Side-chain preferences of a minibinder against a phage ABA sandwich domain

The starting design is a 74-residue helical minibinder that lies across strands and loops of its target, a bacterial phage ABA sandwich domain-containing protein. All structures and outcomes described here come from computation, and none has been measured.

Target sequence: MSYDVHIVRTDNWWDADQDPITKDEVDVLIASDAELNWSATDWTDMSDEQGNVIRYFSIAWKGEPFCWWYRHEIRCVWPGEDRLAKMVAIAKVLRARVVGDEGEEYR

Starting binder sequence: MKRSFFDDDDFFFSELKRLAFKIAHENGLSRKTSREFYLLLISFFLENNPDATESELEEYVNEMLEKFKELLKQ

Predicted starting complex, target first:
């Protein structure tokens, strides 16, 4: 079991739907950052209330699995120092915050 | 369908995690205690729920929260 770090715009990460980071915004971010790519092969799916499939979209950094976008936020398993710094840089571009599961903010 | 290099349990249960923290917080639990609640939920999660809807997950989380509150009284 992992401790996650979240990029969100809300005080509590679980409330991300109240001020969401959209897929379109992440698309623009990735297009503007040569180190980032959507992964074509790293994904998973969940069903919504209507039975529609909702996909977790994985983001690679320098060609390696890094974080993912799902619905309203970007999330990364506890990333270590270098990856945490990249999360902070991404959050700055998105005008968002980096917070851990237990509310710790990283700047 | 399991093509992720991340921790499959956390990735697979992402919505359960969100609901667990949200509902626990709405019921007055600290963020740290909410994480302990989430870890307990994983320990008791039924194998047949990979296709659960958000409503079904909410129902499960609420039911388990009541059991967790009873454990905290001990």

The binder's N-terminal loop and the start of helix 1 cover the target's strand residues Thr44, Tyr56 and Trp68. Further along, helix 1 meets the target's loop residues Trp13, Trp14 and Asp101. Helix 2 reaches the target's N-terminus and Glu102, and helix 3 touches its Glu49. Mutations are always in the binder, and each trial is compared with the running best.

The first trial, Leu39Arg/Ile42Leu, changes two helix 2 residues that pack against the target's Met1. Predicted affinity rises, and both are kept. Arg39 still touches Met1, now joined by the binder's Tyr38, while Leu42 has no steady partner. Arginine may suit this site by offering a long aliphatic stem with a soluble tip, though neither mutation is tested alone.

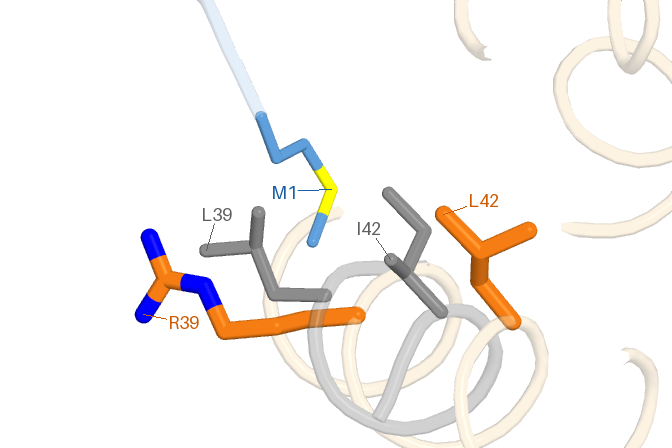
Leu39Arg/Ile42Leu beside target Met1, with old side chains in gray, new ones in orange and target residues in blue. These views use one predicted model apiece and draw its polar contacts as dashes; some don't hold up in repeat predictions, and the text doesn't count them.

Arg3Asp/Phe6Tyr alters the N-terminal loop, where Arg3 grazes the target's Asp42 and Phe6 packs on its Phe66, Cys67, Trp68 and Cys76. The pair is predicted to destabilize the complex. Tyr6 hydrogen-bonds to the target backbone but stops packing on Phe66 and Cys76. Those bonds may not repay burying a hydroxyl, and Asp3 brings like charge near Asp42.

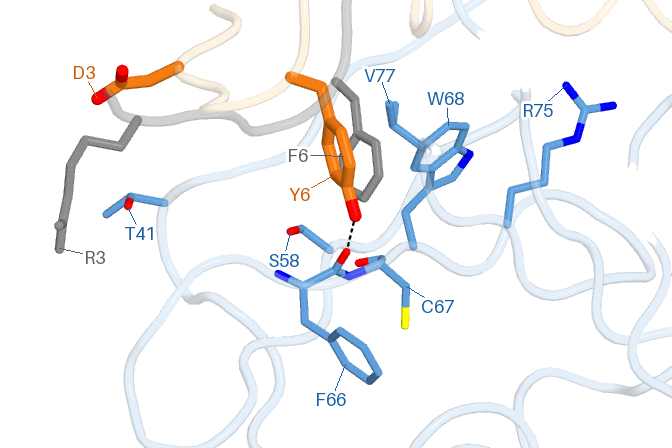
Arg3Asp/Phe6Tyr with target Phe66, Cys67, Trp68 and Val77.

Phe12Val/Glu15Gln/Lys22Leu/His25Asn spans helix 1. Phe12 brushes the target's Met46, Glu15 forms a salt bridge with its Arg71, and Lys22 and His25 rest on its Trp14. Predicted affinity falls sharply. The binder cannot be placed reliably, so the lost salt bridge is only one possible cause.

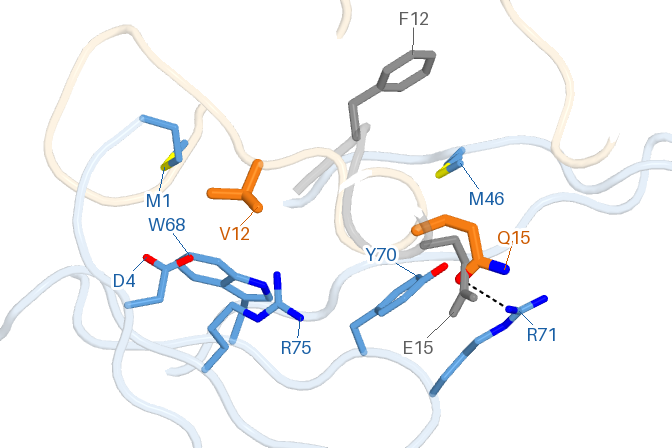
Phe12Val/Glu15Gln with target Met46, Tyr70 and Arg71.

Arg3Asp/Phe11Pro pairs the loop charge reversal with replacement of a helix 1 ring that touches the target's Thr44, Met46, Tyr56, Trp68 and Tyr70. Predicted affinity falls. Pro11 retains only the first three contacts, and the binder shifts, drawing its Phe6 away from the target's Phe66 and Trp68. Either mutation could be responsible.

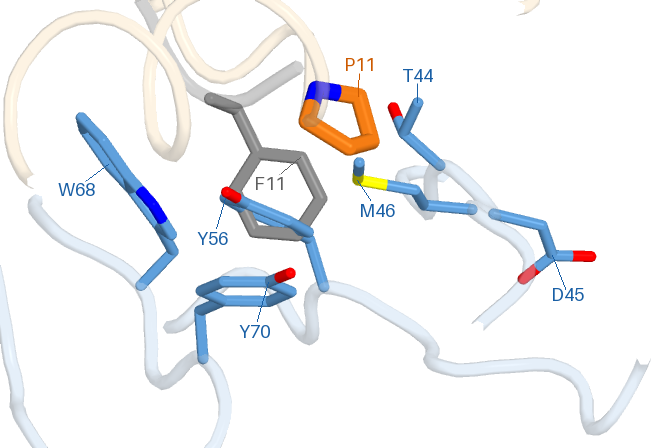
Phe11Pro among target Thr44, Met46, Tyr56, Trp68 and Tyr70.

Phe5Lys/Phe6Leu/Phe11Ile/Lys22Glu replaces three rings that cover the target from Pro65 to Tyr70, along with the lysine on its Trp14. This combination is predicted to destabilize the complex. Lys5 finds no stable partner, Leu6 reaches only the target's Pro65 and Phe66, and Ile11 only its Tyr56. Glu22 sits near the target's Asp15, so repulsion may compound the thinner packing.

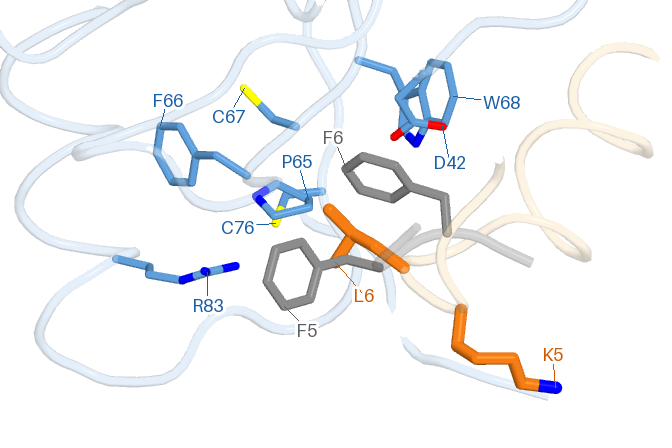
Phe5Lys/Phe6Leu with target Pro65, Phe66, Cys67 and Trp68.

In Arg3Asp/Phe5Asp, acids replace the arginine near the target's Asp42 and the ring on its Pro65 and Phe66. The result is a fall in predicted affinity. Neither aspartate holds a contact and the binder moves, plausibly because a carboxylate cannot cover a nonpolar patch. Arg3Asp is shared by three setbacks but never isolated.

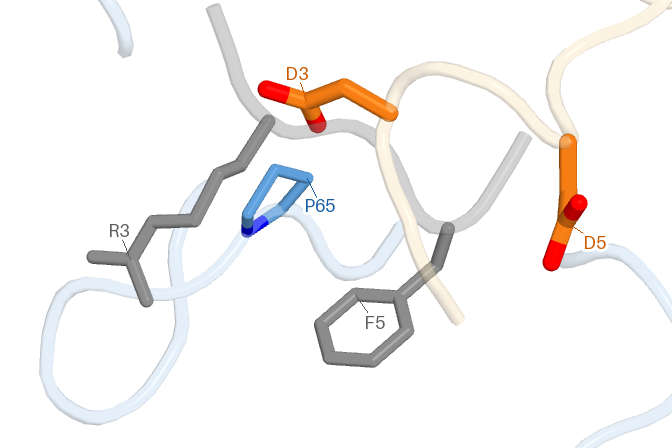
Arg3Asp/Phe5Asp near target Pro65, with the old binder laid onto the new pose.

Glu15Arg/Glu54Ser changes two glutamates, on helices 1 and 3, that form salt bridges with the target's Arg71. Glu54 also lies against its Glu49. The exchange is predicted to destabilize the complex. Arg15 only skims the target's Ser47 and Asp48, and Ser54 stays on Glu49. Losing both bridges while adding positive charge near Arg71 is a likely cost.

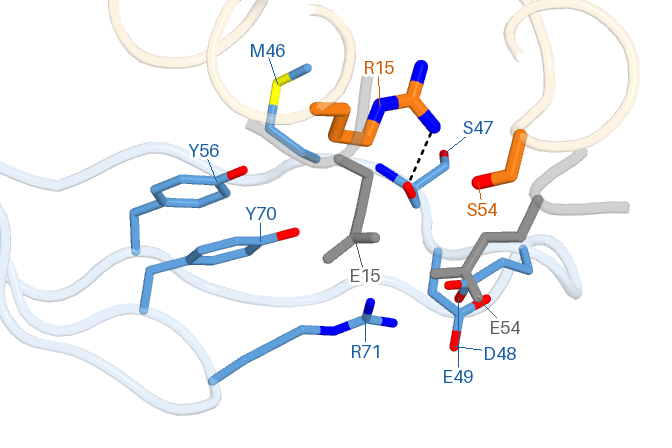
Glu15Arg/Glu54Ser with target Ser47, Asp48, Glu49 and Arg71.

Phe11Pro/His25Asp/Arg31Pro/Glu54Pro touches all three helices. Phe11 lies on the target's strands, His25 on its Trp14, Arg31 against its Asn12, Trp14 and Glu102, and Glu54 between its Glu49 and Arg71. Predicted affinity rises, and all four carry forward. Pro11 packs on the target's Thr44, Met46 and Tyr56 and makes a backbone hydrogen bond to Tyr56. Asp25 keeps Trp14, Pro31 keeps only Glu102, and Pro54 disengages. Contacts alone explain little, but prolines near helix starts may stiffen the binder. Since Pro11 also appeared in a setback, it cannot take the credit.

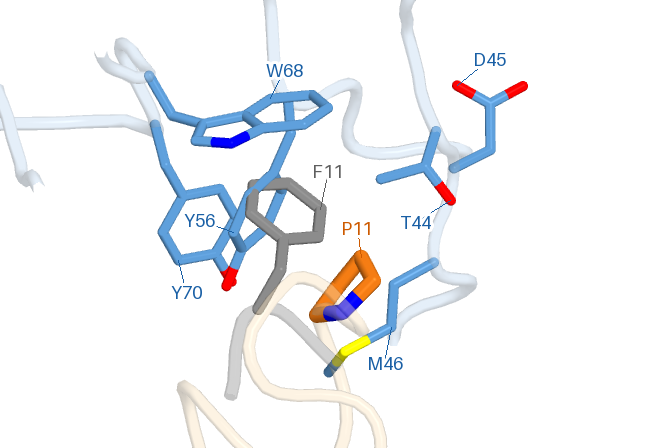
Phe11Pro with target Thr44, Met46 and Tyr56.

Asp8Phe/Phe21Tyr/Asp25Tyr/Tyr38Met comes next. Loop residue Asp8 hydrogen-bonds to the target's Ser2, Phe21 packs on its Trp13, Trp14 and Asp101, Asp25 on Trp14, and Tyr38 on Met1. Predicted affinity falls. Phe8 trades the hydrogen bond for contact with Met1, while the others keep their partners and Tyr25 adds the target's Asn12. The lost bond may matter, but the contacts give no clear explanation.

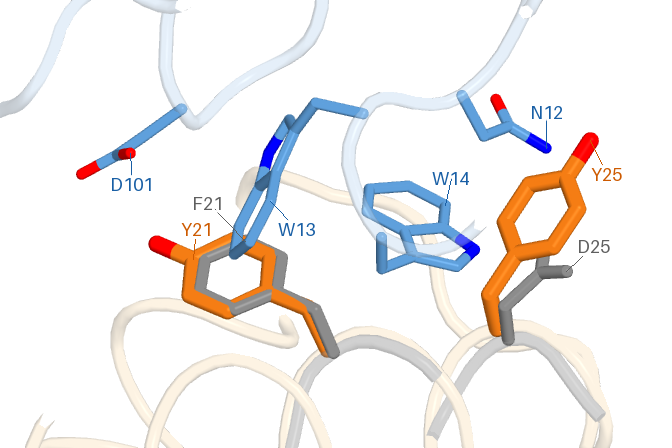
Phe21Tyr/Asp25Tyr with target Asn12, Trp13, Trp14 and Asp101.

Asp9Ser/Pro11Phe/Lys22Asn/Lys32Phe replaces a loop aspartate hydrogen-bonded to the target's Trp68, the proline on its strands, and lysines touching its Trp14 and Glu102. The set is predicted to destabilize the complex severely, and no dependable pose emerges. Phe11 was accommodated earlier, but removing two lysines beside an acidic target surface could be costly.

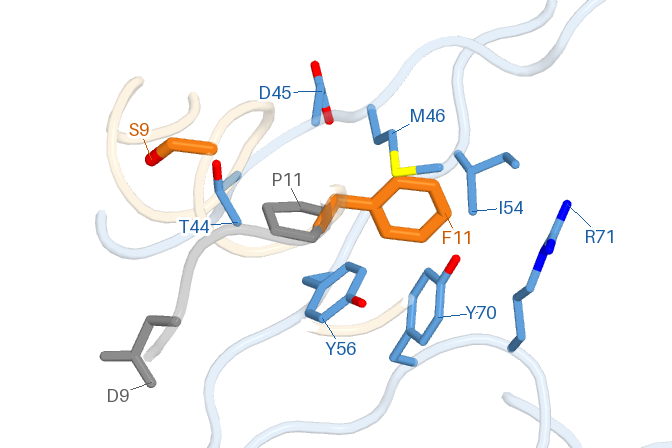
Asp9Ser/Pro11Phe near target Thr44, Met46 and Tyr56, with the variant laid onto the earlier design's pose.

Asp8Pro/Asp9Asn/Phe13Ile/Ser14Val acts where the loop enters helix 1. Asp8 bonds to the target's Ser2, Asp9 to its Trp68, and Ser14 to its Tyr56 and Arg75, while Phe13 has no regular partner. Predicted affinity is essentially unchanged, and the running best stands. Pro8 packs on the target's Val77, Asn9 bonds to Arg75, Val14 packs on Tyr56 and Arg75, and Ile13 stays free. Gains and losses may cancel.

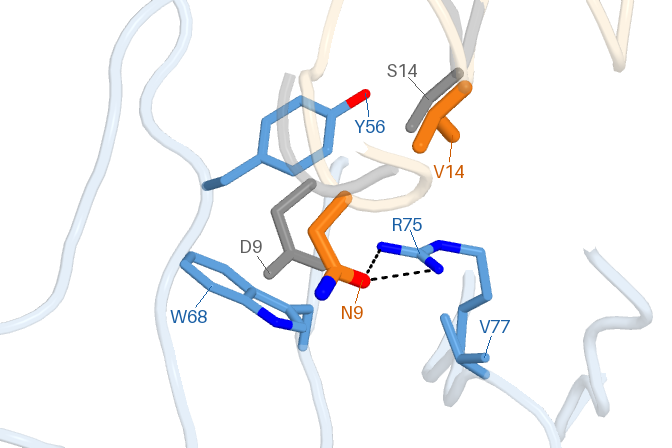
Asp9Asn/Ser14Val with target Tyr56, Trp68, Arg75 and Val77.

Asp9Asn/Ser14Val alone changes the same hydrogen-bonding partners of the target's Trp68, Tyr56 and Arg75. The pair is predicted to stabilize the complex and joins the running best. Asn9 bonds to both Trp68 and Arg75, as an amide that donates and accepts can, and Val14 packs on the target's Tyr70 and Arg75. The contrast with the previous trial suggests that Asp8Pro, Phe13Ile or both offset this benefit.

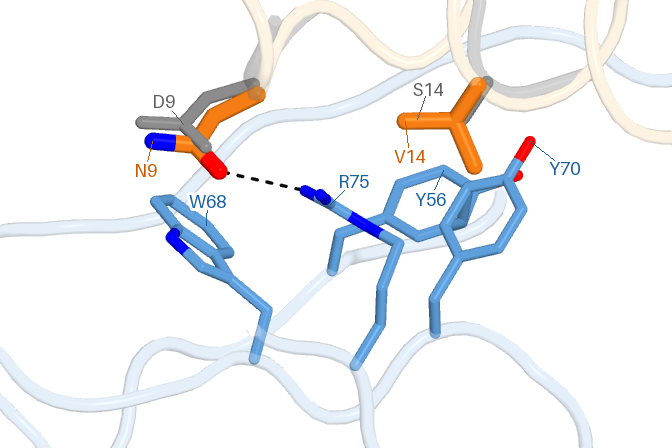
Asp9Asn/Ser14Val with target Tyr56, Trp68, Tyr70 and Arg75.

Val14Ile/Glu15Ala/Lys22Arg/Arg39Tyr alters that valine, a glutamate now just grazing the target's Tyr70, and residues on its Trp14 and Met1. Predicted affinity falls. Ile14 swaps Tyr70 and Arg75 for the target's Tyr56, and Ala15 loses touch, while Arg22 and Tyr39 keep their partners. The binder's Pro11, Lys17 and Arg18 each lose a contact, perhaps because the larger isoleucine disturbs the seating of helix 1.

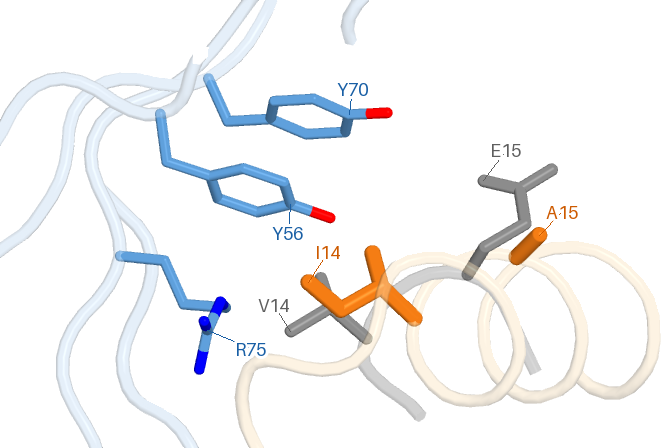
Val14Ile/Glu15Ala with target Tyr56, Tyr70 and Arg75.

In Asp8Pro/Phe12Arg, the aspartate being replaced bonds to the target's Ser2 and, through its backbone, to Arg75, while Phe12 scarcely reaches the target's Met46. These mutations are predicted to destabilize the complex. Pro8 keeps only a contact with the target's Val77, and Arg12 remains marginal. Losing both hydrogen bonds is a plausible cause.

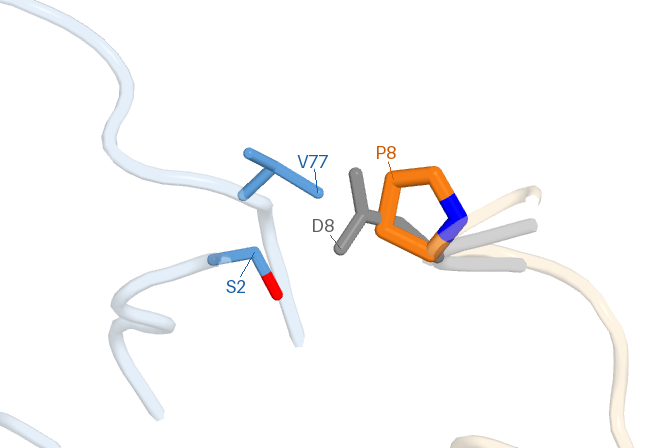
Asp8Pro with target Ser2 and Val77.

Phe12Arg/Ser55Ala combines the same position near the target's Met46 with a helix 3 serine that has no steady contact. Here predicted affinity falls steeply. Arg12 again hardly touches Met46, and Ala55 packs on the target's Glu49. These contacts do not account for the drop, and Phe12 may instead support the binder's own fold.

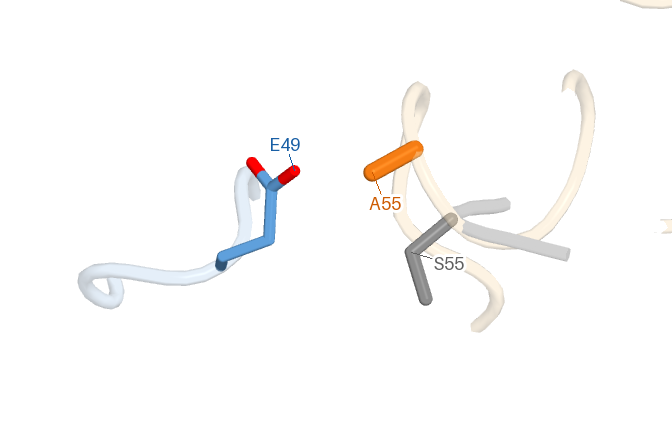
Ser55Ala beside target Glu49.

Lys17Glu/Phe21Leu changes the middle of helix 1. Lys17 forms salt bridges with the target's Asp4 and Asp101 and touches its Ser2 and Trp13, while Phe21 packs on Trp13, Trp14 and Asp101. The pair is predicted to destabilize the complex greatly, leaving no credible binding arrangement. Glutamate would probably be repelled by both aspartates, and leucine would cover less of the tryptophans.

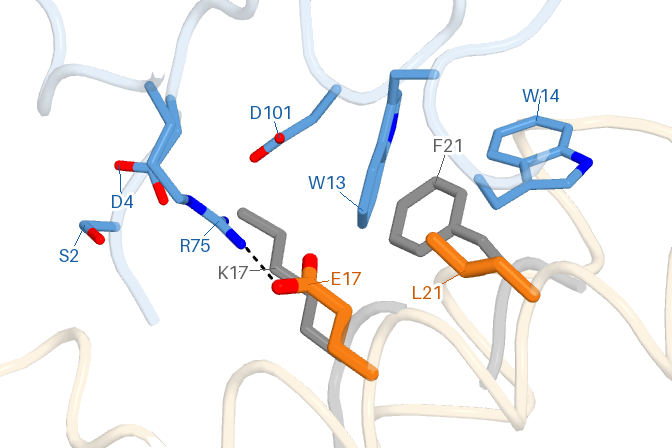
Lys17Glu/Phe21Leu with target Asp4, Trp13, Trp14 and Asp101.

The best design overall carries Asp9Asn/Phe11Pro/Ser14Val/His25Asp/Arg31Pro/Leu39Arg/Ile42Leu/Glu54Pro. Its interface is confidently modelled, and its predicted affinity is far above that of the start.

Final binder sequence: MKRSFFDDNDPFFVELKRLAFKIADENGLSPKTSREFYRLLLSFFLENNPDATPSELEEYVNEMLEKFKELLKQ

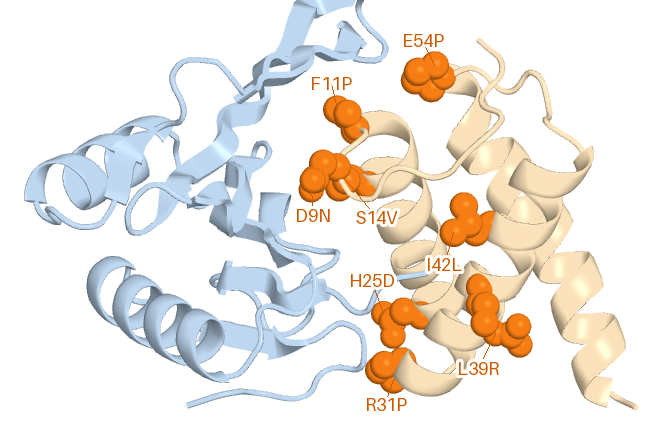
The final complex, with the target pale blue, the binder pale orange and side chains differing from the start as orange spheres.

Although no mutation was tried singly, the predictions favor a consistent arrangement. The target's acidic Asp4, Asp101 and Glu102 are best met by the binder's basic Lys17 and Arg35, and its Trp13 and Trp14 by the ring of Phe21 and the long chains of Arg18 and Lys22. Over the target's strands, the preference is for hydrogen-bonding Asp8 and Asn9, followed by compact, nonpolar Pro11 and Val14. The binder's Tyr38, Arg39 and Leu42 supply packing for the target's Met1. The predictions argue against acids at binder positions 3, 5, 17 and 22, against replacing Asp8 or the phenylalanines at 5, 6, 12 and 21, and against extra bulk at 14 in place of valine.